Antibody Fv mutants against an archaeal hydroxyacylglutathione hydrolase

An aspartate at the very end of the target chain is the most distinctive residue of this site on an archaeal hydroxyacylglutathione hydrolase. It follows a short helix, and the rest of the site is mostly loops. All structures and binding effects described here are inferred by computation, and none is an experimental observation.

Target sequence: MKVHQLEVGGMQNFTYILEDERTSEAVIIDPSWDLDVILEVVEKNNLKIKYVINTHHHFDHTIGNEAVVKKTNSKIIQHKASTLKNDMTVSDGDTIRFGNSELAVFHTPGHSEDSICLIGDGKIFTGDTLFVGNCGRIDLPGGSARKLYHSLVDVISKLDENLLLYPGHNYGNSPTSTIGREKKTNFVLQPRTEDEFLEFMSSD

Starting Fv: VH: EVQLLESGGGLVQPGGSLRLTCATSGFKTRYVLQSWVRQAPGKGLEWVSSYRNQYVNEYYADSVKGRFTISRDNSKSTLSLHMNSLRAEDSALYFCAKDGYNLPGHFALASWGQGTLVTVSS VL: DIQMTQSPSTLSASVGDRVTITCRASQSIYDFFAWYQQKPGKAPKLLIYTTSKRHSGVPSRFSGSGSGTEFTLTISSLQPDDFATYYCQHAGIYSSTFGQGTKVEIK

Modelled complex:
């Protein structure tokens, strides 16, 4: 599975195009701004876009959905807790397949109710749940520090440390990382109680 | 109520240094973008530098890169602009400002101080 | 590097006039765009953010429109309080640029 990491728009967003190299079937994760950049990659590599997958419903991760679908005739996949228009929903433990590649769905609420991480081919796409060196904010509608704590502790921290980390925004000192590196260096993954985490996330 | 109060302006010779300070209160700073914007006498607005608190990012206009440093001290509720190698064209009223925060894509400057005057005189 | 070109530089108008100010970006800035009002000796005030959204307390006679590279501020019926200088801005996170300003003067 080949990853095209595209930094797009004015909010440091990463849009991902995941290519199954054997079949040229592909998925687009969180199409944002800069449709022309996305379509250039699709055309240059002769990709067949099967799905648009949104890690969550926030506008900067979904603004490109309609335009991409119109150009590629793809289908939109979102977590069942999303209130946005979609063609298919997924839940924790589901698998999304394209060509010979697959992505396992992990429900990781906290930044939003519908937040998911996607894992495949030694890679994890974390949306706004986990960044390089930080985590997503929890003060927007649908955010919950308590849910984010459990997503980080009960899901993320138990994952294979060799997974390559692909975040939703370029907010760190590197565009990528590993789960193992983040467990050592990212303050949000250091061992602590739920109450300590809630106090940290509510402090100014 | 949101308050932004600039200080530290004054008269300085070319090549000199100056530290501007903005006392901040009345808002949560965790996700806020804070900025310095300057205005030379009779001229328009010029963005100088911005600081993003949660992710500790610093941004600079090309005209000040390498000479100016922005920082924030949360314990003192202050934003600072350390200005080195000052030039005549840096003479301006310097405003401290912050964004309106809460929506993605909202980096417009919703709250402004009254400014502190910097005069670089050869 | 993004340039913001604002026009006109000066505009003479009477109370009750419809006033239109334009701003052009050198490349697409999407909706990372704002309008400000500034009166002599005062700090700027935010009028419009995200191209078309009025900031709290801004009268409904102010409206913003546009997208991408071209943006417009409209004052539907100019009031005495509206004689001021207006600035457009590319309101980006890593960099920002203001237009040169438009002075709206009494005719």

Numbering is sequential along each chain. Binder residues are marked heavy or light. Each mutant is built on and compared with the template, the best design up to that point.

Mutant 1. Heavy R30H replaces a CDR-H1 arginine that lies against target Met201, hydrogen-bonds to the backbone of Ser203 and uses its own backbone to bind Asp204. The Fv is predicted to bind far less readily. No dependable model of the complex emerges. Histidine is shorter than arginine and mostly neutral, but there are no contacts to show whether either difference matters.

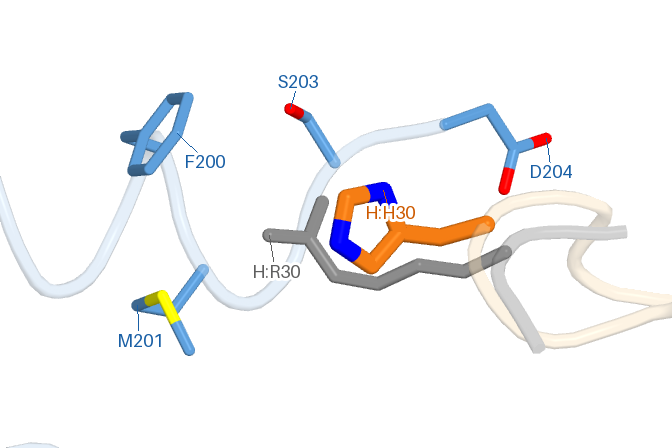
Heavy R30H beside target Phe200, Met201, Ser203 and Asp204, with the old side chain gray, the new one orange and target residues blue. The close-ups each come from a single predicted structure, whose polar contacts are dashed; the text follows the consensus of the predictions, so the two can differ.

Mutant 2. Heavy Y31E/Y55N replaces two tyrosines. Heavy Tyr31 rests on target Arg137 and Asp139, while heavy Tyr55 sits against target Phe131, Asn134 and Tyr171 and hydrogen-bonds to the Cys135 backbone. The modelled grip loosens sharply, and the Fv cannot be placed reliably. Trading broad rings for smaller polar groups probably costs packing surface, though the two effects cannot be separated.

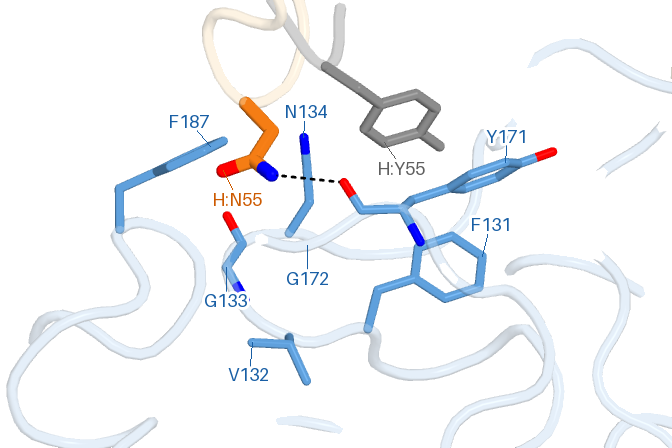
Heavy Y55N with nearby target residues including Phe131, Asn134 and Tyr171.

Mutant 3. Light I93V shortens a CDR-L3 isoleucine that only grazes target Gly10 and Gln12. The computed effect on binding is about nil. Valine brushes the same residues, so the missing carbon seems to contribute little in this template.

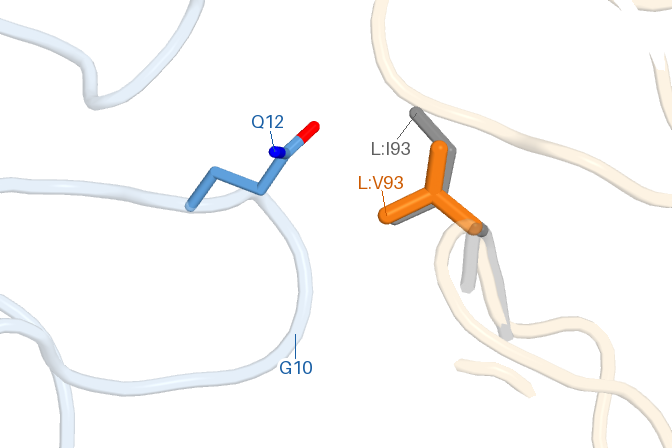
Light I93V near target Gly10 and Gln12.

Mutant 4. Heavy R52F replaces a CDR-H2 arginine that both leans on and hydrogen-bonds to target Tyr171. With it installed, the Fv is expected to be an inferior binder. Phenylalanine finds no lasting contact, and heavy Tyr55 loses its bond to target Cys135, although light Tyr30 gains packing on target Gly10 and Asp34. Engaging Tyr171 from here probably takes arginine's reach and hydrogen-bond donors.

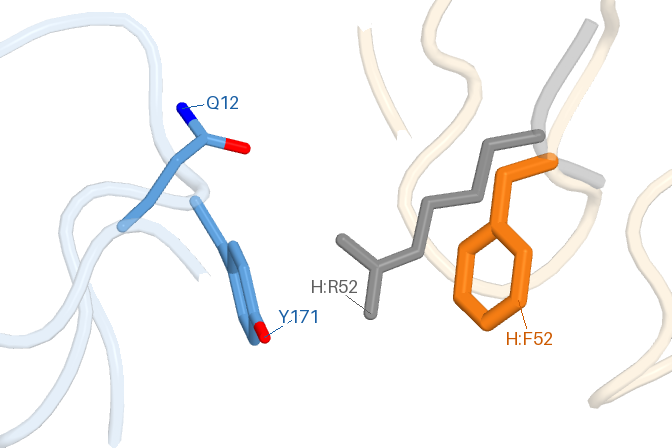
Heavy R52F near target Gln12 and Tyr171.

Mutant 5. Heavy R52F/G105N again removes the arginine at target Tyr171 and adds a side chain to a CDR-H3 glycine that skims target Met11 and Phe59. Predicted affinity trails the template's. Heavy Asn105 settles against target Phe59 and heavy Asn74 bonds to the target Asp204 backbone, but the losses seen with R52F alone recur. The additions apparently do not make up for them.

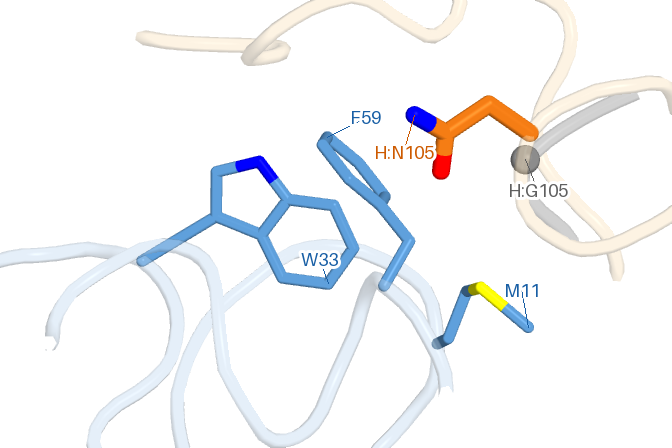
Heavy G105N near target Met11, Trp33 and Phe59.

Mutant 6. Heavy R30K/P104D changes the arginine at target Met201, Ser203 and Asp204, along with a CDR-H3 proline that lies on target Met11 and Phe59. The pair is a predicted winner and becomes the template. Heavy Lys30 hydrogen-bonds to the backbones of target Phe200 and Met201 and keeps the backbone bond to Asp204, while heavy Asp104 makes no stable contact. A positive amine suits the exposed carbonyls at the end of a helix, which may explain the gain, but neither mutation is tested alone.

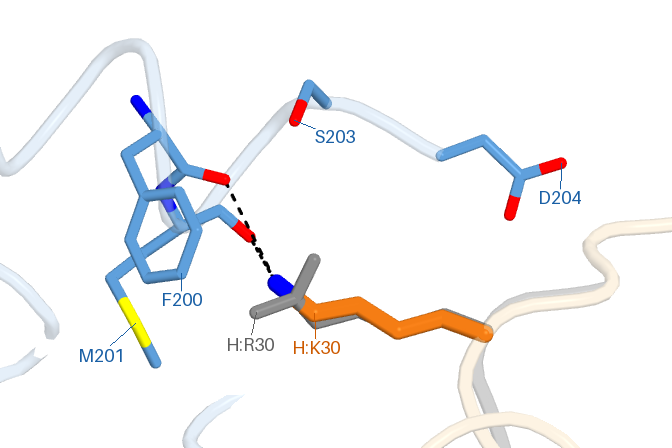
Heavy R30K beside target Phe200, Met201, Ser203 and Asp204.

Mutant 7. Heavy Q54M/light G92L alters both chains. Heavy Gln54 touches target Asn134 and hydrogen-bonds to it through side chain and backbone, while light Gly92 has no regular partner. The Fv is predicted to bind more readily, and both mutations enter the template. Heavy Met54 keeps the packing and the backbone bond, and light Leu92 covers target Gly10. Next door, light Ile93 gains a backbone-to-backbone bond with Gly10 and packs against target Met11. Heavy Lys30 adds a bond to the target Ser203 backbone, while light Tyr94 loses one to target Glu7. Closer seating of CDR-L3 is a plausible cause, since a target glycine leaves room for a bulky neighbor, but Met54 may share the credit.

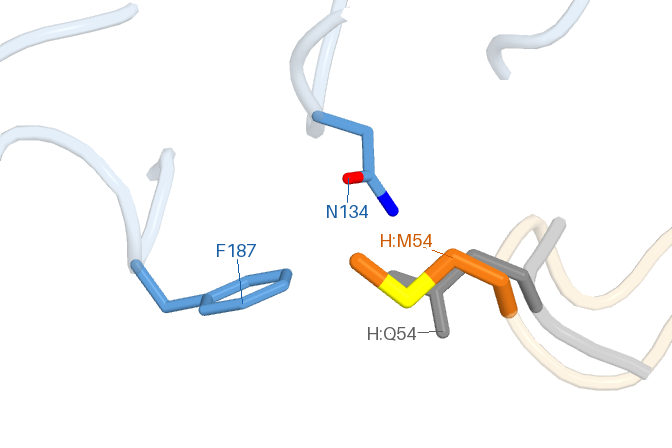
Heavy Q54M near target Asn134 and Phe187.

Mutant 8. Heavy Y55F/G105P removes the hydroxyl from the tyrosine bonded to target Cys135 and stiffens CDR-H3 at a glycine just touching target Met11. The modelled grip neither tightens nor loosens appreciably. Heavy Phe55 loses the bond but stays against target Phe131, Asn134 and Tyr171, and heavy Pro105 meets target Met11, Trp33 and Phe59. Either the ring does most of the work at heavy 55, or the proline's packing offsets the loss.

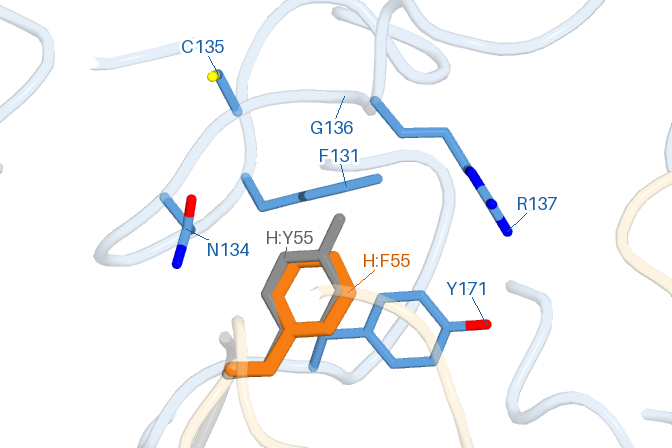
Heavy Y55F among target residues including Phe131, Asn134, Cys135 and Tyr171.

Mutant 9. Heavy Y59F/Y101R changes a CDR-H2 tyrosine that contacts and hydrogen-bonds to target Gln12, and a CDR-H3 tyrosine bonded to target Asp139. The computed effect on binding is unfavorable. Heavy Phe59 keeps only the packing. Heavy Arg101 forms a salt bridge with Asp139 but also comes close to target Arg137. Heavy Lys30 loses its bonds to target Met201 and Ser203, while heavy Lys28 and Tyr31 gain bonds nearby. The missing hydroxyl, repulsion between the arginines or both could be responsible.

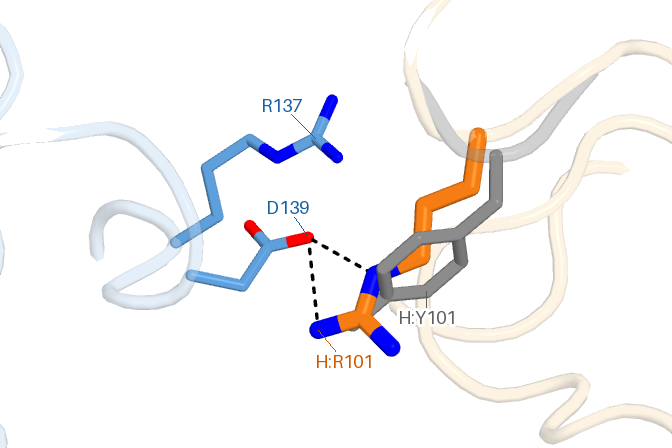
Heavy Y101R beside target Arg137 and Asp139.

Mutant 10. Light I93D replaces an isoleucine that now sits against target Met11, Gln12 and Tyr171 and shares a backbone bond with Gly10. With aspartate installed, the Fv is expected to be a far inferior binder. Light Asp93 merely touches Gly10, without the bond. Across the interface, heavy Thr29 and Lys30 lose bonds to the target's tail, although heavy Lys28 and Tyr31 pick up others. A carboxylate is costly to bury and probably unseats CDR-L3, shifting the whole Fv.

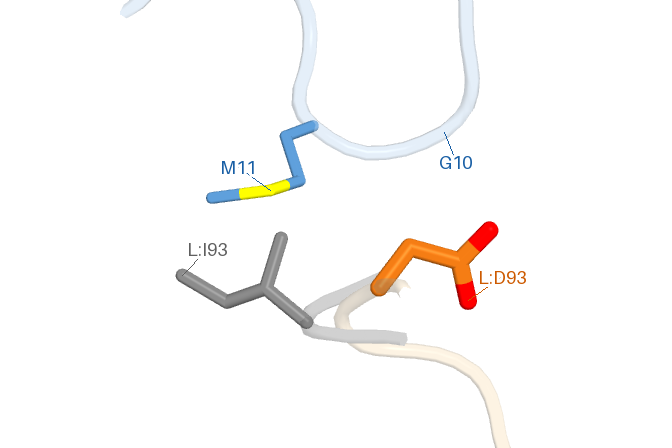
Light I93D near target Gly10 and Met11, with the old binder laid onto the new pose.

Mutant 11. Heavy K30W replaces the lysine that bonds to the backbones of target Phe200, Met201 and Ser203. Predicted affinity roughly equals the template's. Tryptophan retains only the bond from its own backbone to target Asp204, while heavy Met54 gains packing on target Cys135 and Arg137. The lysine's bonds therefore seem replaceable, and a positive charge is not essential here.

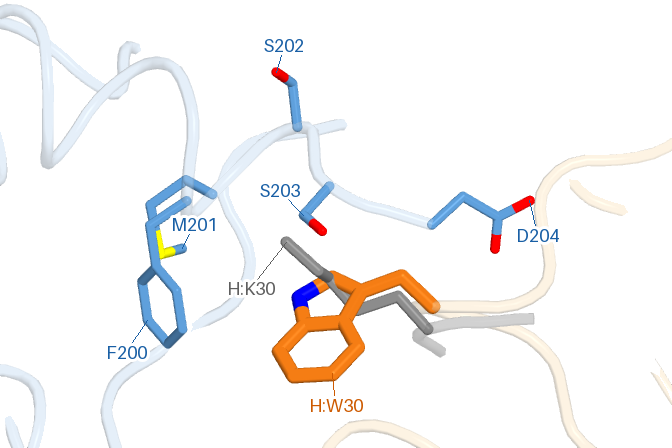
Heavy K30W beside the target's tail, from Phe200 to Asp204.

Mutant 12. Heavy K30W/G105W replaces the same lysine and the glycine at the edge of target Met11. The models call this pair neutral for binding. Heavy Trp30 keeps the backbone bond and lies against target Phe200 and Asp204, heavy Trp105 reaches target Phe59, and heavy Met54 touches target Cys135. Heavy 105 appears to have room for a large ring, with no evident benefit over K30W alone.

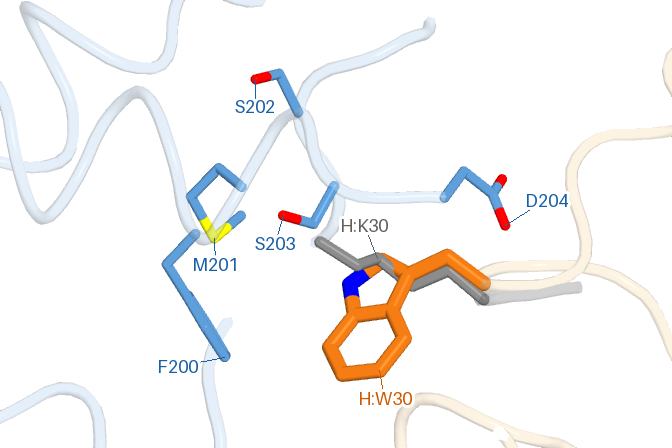
Heavy K30W in the double mutant, beside target residues Phe200 to Asp204.

Mutant 13. Light K53N changes a CDR-L2 lysine that has no persistent contact with the target. The Fv is predicted to bind more readily, and this mutant becomes the template. The asparagine also stays clear of the target, and the only new contact is a distant one, between heavy Met54 and target Phe200. The contacts do not readily explain the gain.

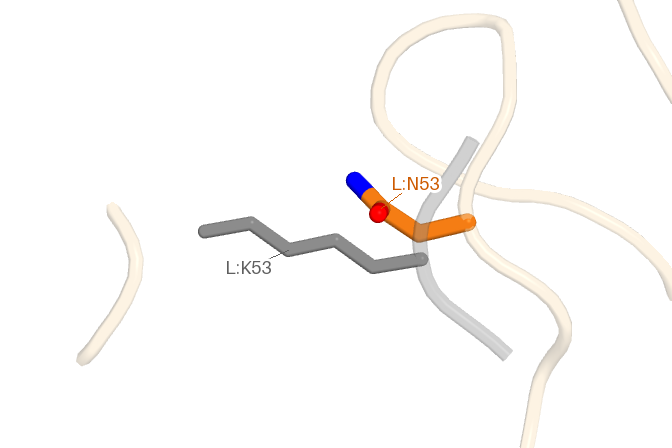
Light K53N, with no target residue close enough to be drawn.

Mutant 14. Heavy Y101N/L103E alters a tyrosine that now only skirts target Arg137, Asp139 and Asp204, and a leucine resting on target Leu140. The modelled grip is about unchanged. Heavy Asn101 hydrogen-bonds to Arg137, while heavy Glu103 loses touch with the target. Heavy Met54 adds packing on target Asn134, and light Tyr30 adds a bond to target Asp34. These gains may balance the lost contact between the leucines.

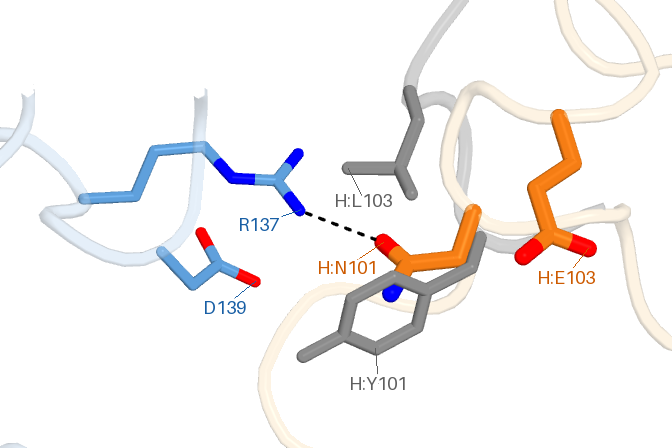
Heavy Y101N/L103E near target Arg137 and Asp139, with the old binder laid onto the new pose.

Mutant 15. Heavy Y59F/light I93V trims the tyrosine bonded to target Gln12 and the isoleucine set against target Met11, Gln12 and Tyr171. The computed effect on binding is strongly unfavorable. Heavy Phe59 still touches Gln12 but cannot hydrogen-bond to it. Light Val93 keeps the backbone bond to target Gly10 and most of the packing, yet falls short of Tyr171, and heavy Met54 leaves target Phe200. I93V is neutral in mutant 3, where the position is hardly engaged, but may matter in this closer fit. Y59F also appears in the weakened mutant 9, so either mutation could contribute.

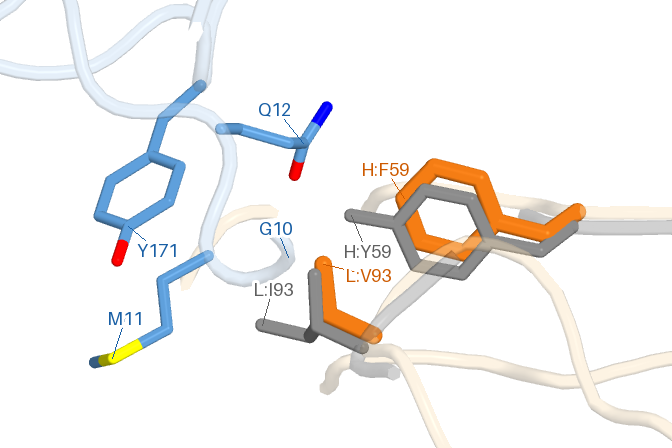
Heavy Y59F/light I93V near target Gly10, Met11, Gln12 and Tyr171.

Mutant 16. Heavy N102D/L103E replaces an asparagine that hydrogen-bonds to target Arg137 and the leucine on target Leu140. With both installed, the Fv is expected to be a much poorer binder. Neither acid holds a contact, and heavy Tyr101 takes over at Arg137. Heavy Lys30 and Met54 let go of target Phe200, and light Ile93 leaves target Gln12. Since L103E is tolerated in mutant 14, suspicion falls on N102D or on the combination. Together with heavy Asp104 they make a run of acids, which may distort the loop or be repelled by target Asp139.

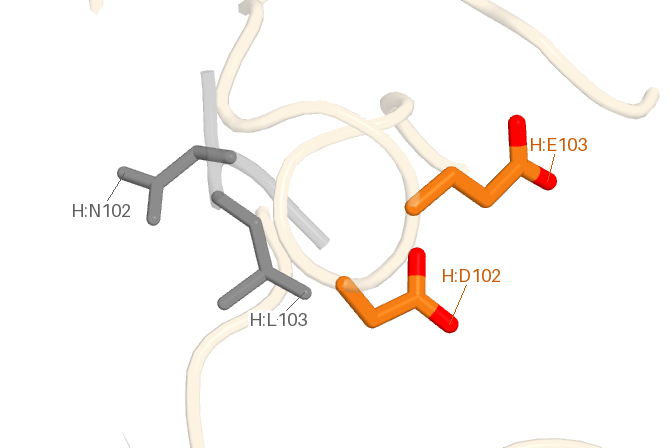
Heavy N102D/L103E, with the old binder laid onto the new pose and no target residue close enough to be drawn.

The best design is mutant 13, which carries heavy R30K/Q54M/P104D and light K53N/G92L. It is predicted to bind far better than the starting Fv, and its interface is modelled with confidence.

Final Fv: VH: EVQLLESGGGLVQPGGSLRLTCATSGFKTKYVLQSWVRQAPGKGLEWVSSYRNMYVNEYYADSVKGRFTISRDNSKSTLSLHMNSLRAEDSALYFCAKDGYNLDGHFALASWGQGTLVTVSS VL: DIQMTQSPSTLSASVGDRVTITCRASQSIYDFFAWYQQKPGKAPKLLIYTTSNRHSGVPSRFSGSGSGTEFTLTISSLQPDDFATYYCQHALIYSSTFGQGTKVEIK

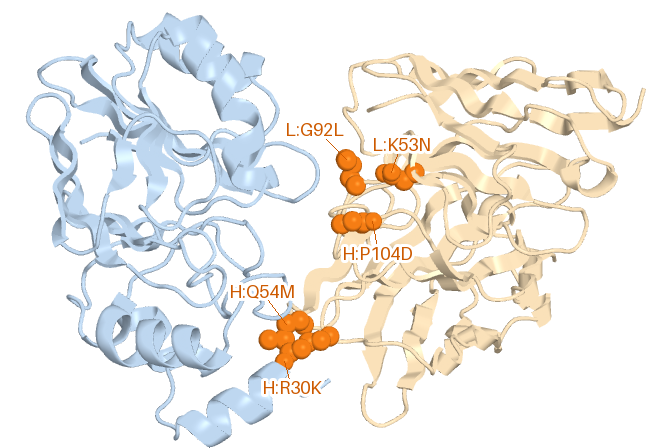
The whole final complex, with the target pale blue, the binder pale orange and side chains that differ from the start as orange spheres.

The predictions favor a binder that closely covers the target loop from Gly9 to Gln12. Light Leu92 and Ile93 supply aliphatic packing and a backbone bond, supported by the rings of light Phe32, light Tyr94 and heavy Phe107. Heavy Tyr59 hydrogen-bonds to target Gln12, and both mutants lacking its hydroxyl fare worse, though each carries a second mutation.

Around target Tyr171 and Asn134, the models favor arginine at heavy 52, an aromatic ring at heavy 55 and, with less certainty, methionine at heavy 54. At the target's tail, heavy Thr29 and the backbone of heavy 30 hold Asp204, and lysine or tryptophan serves at heavy 30. The mixed charges of target Arg137 and Asp139 appear to suit neutral partners such as heavy Tyr31 and Asn102. Heavy 105 seems permissive, and asparagine is preferred to lysine at light 53 for no visible reason.

The predictions argue against aspartate at light 93, histidine at heavy 30 and phenylalanine at heavy 52. They also disfavor replacing both heavy Tyr31 and Tyr55 with smaller polar residues, trimming heavy Tyr59 and light Ile93 together, and filling heavy 102 to 104 with acids. Arginine at heavy 101 is doubtful, because its salt bridge to target Asp139 also places it beside Arg137.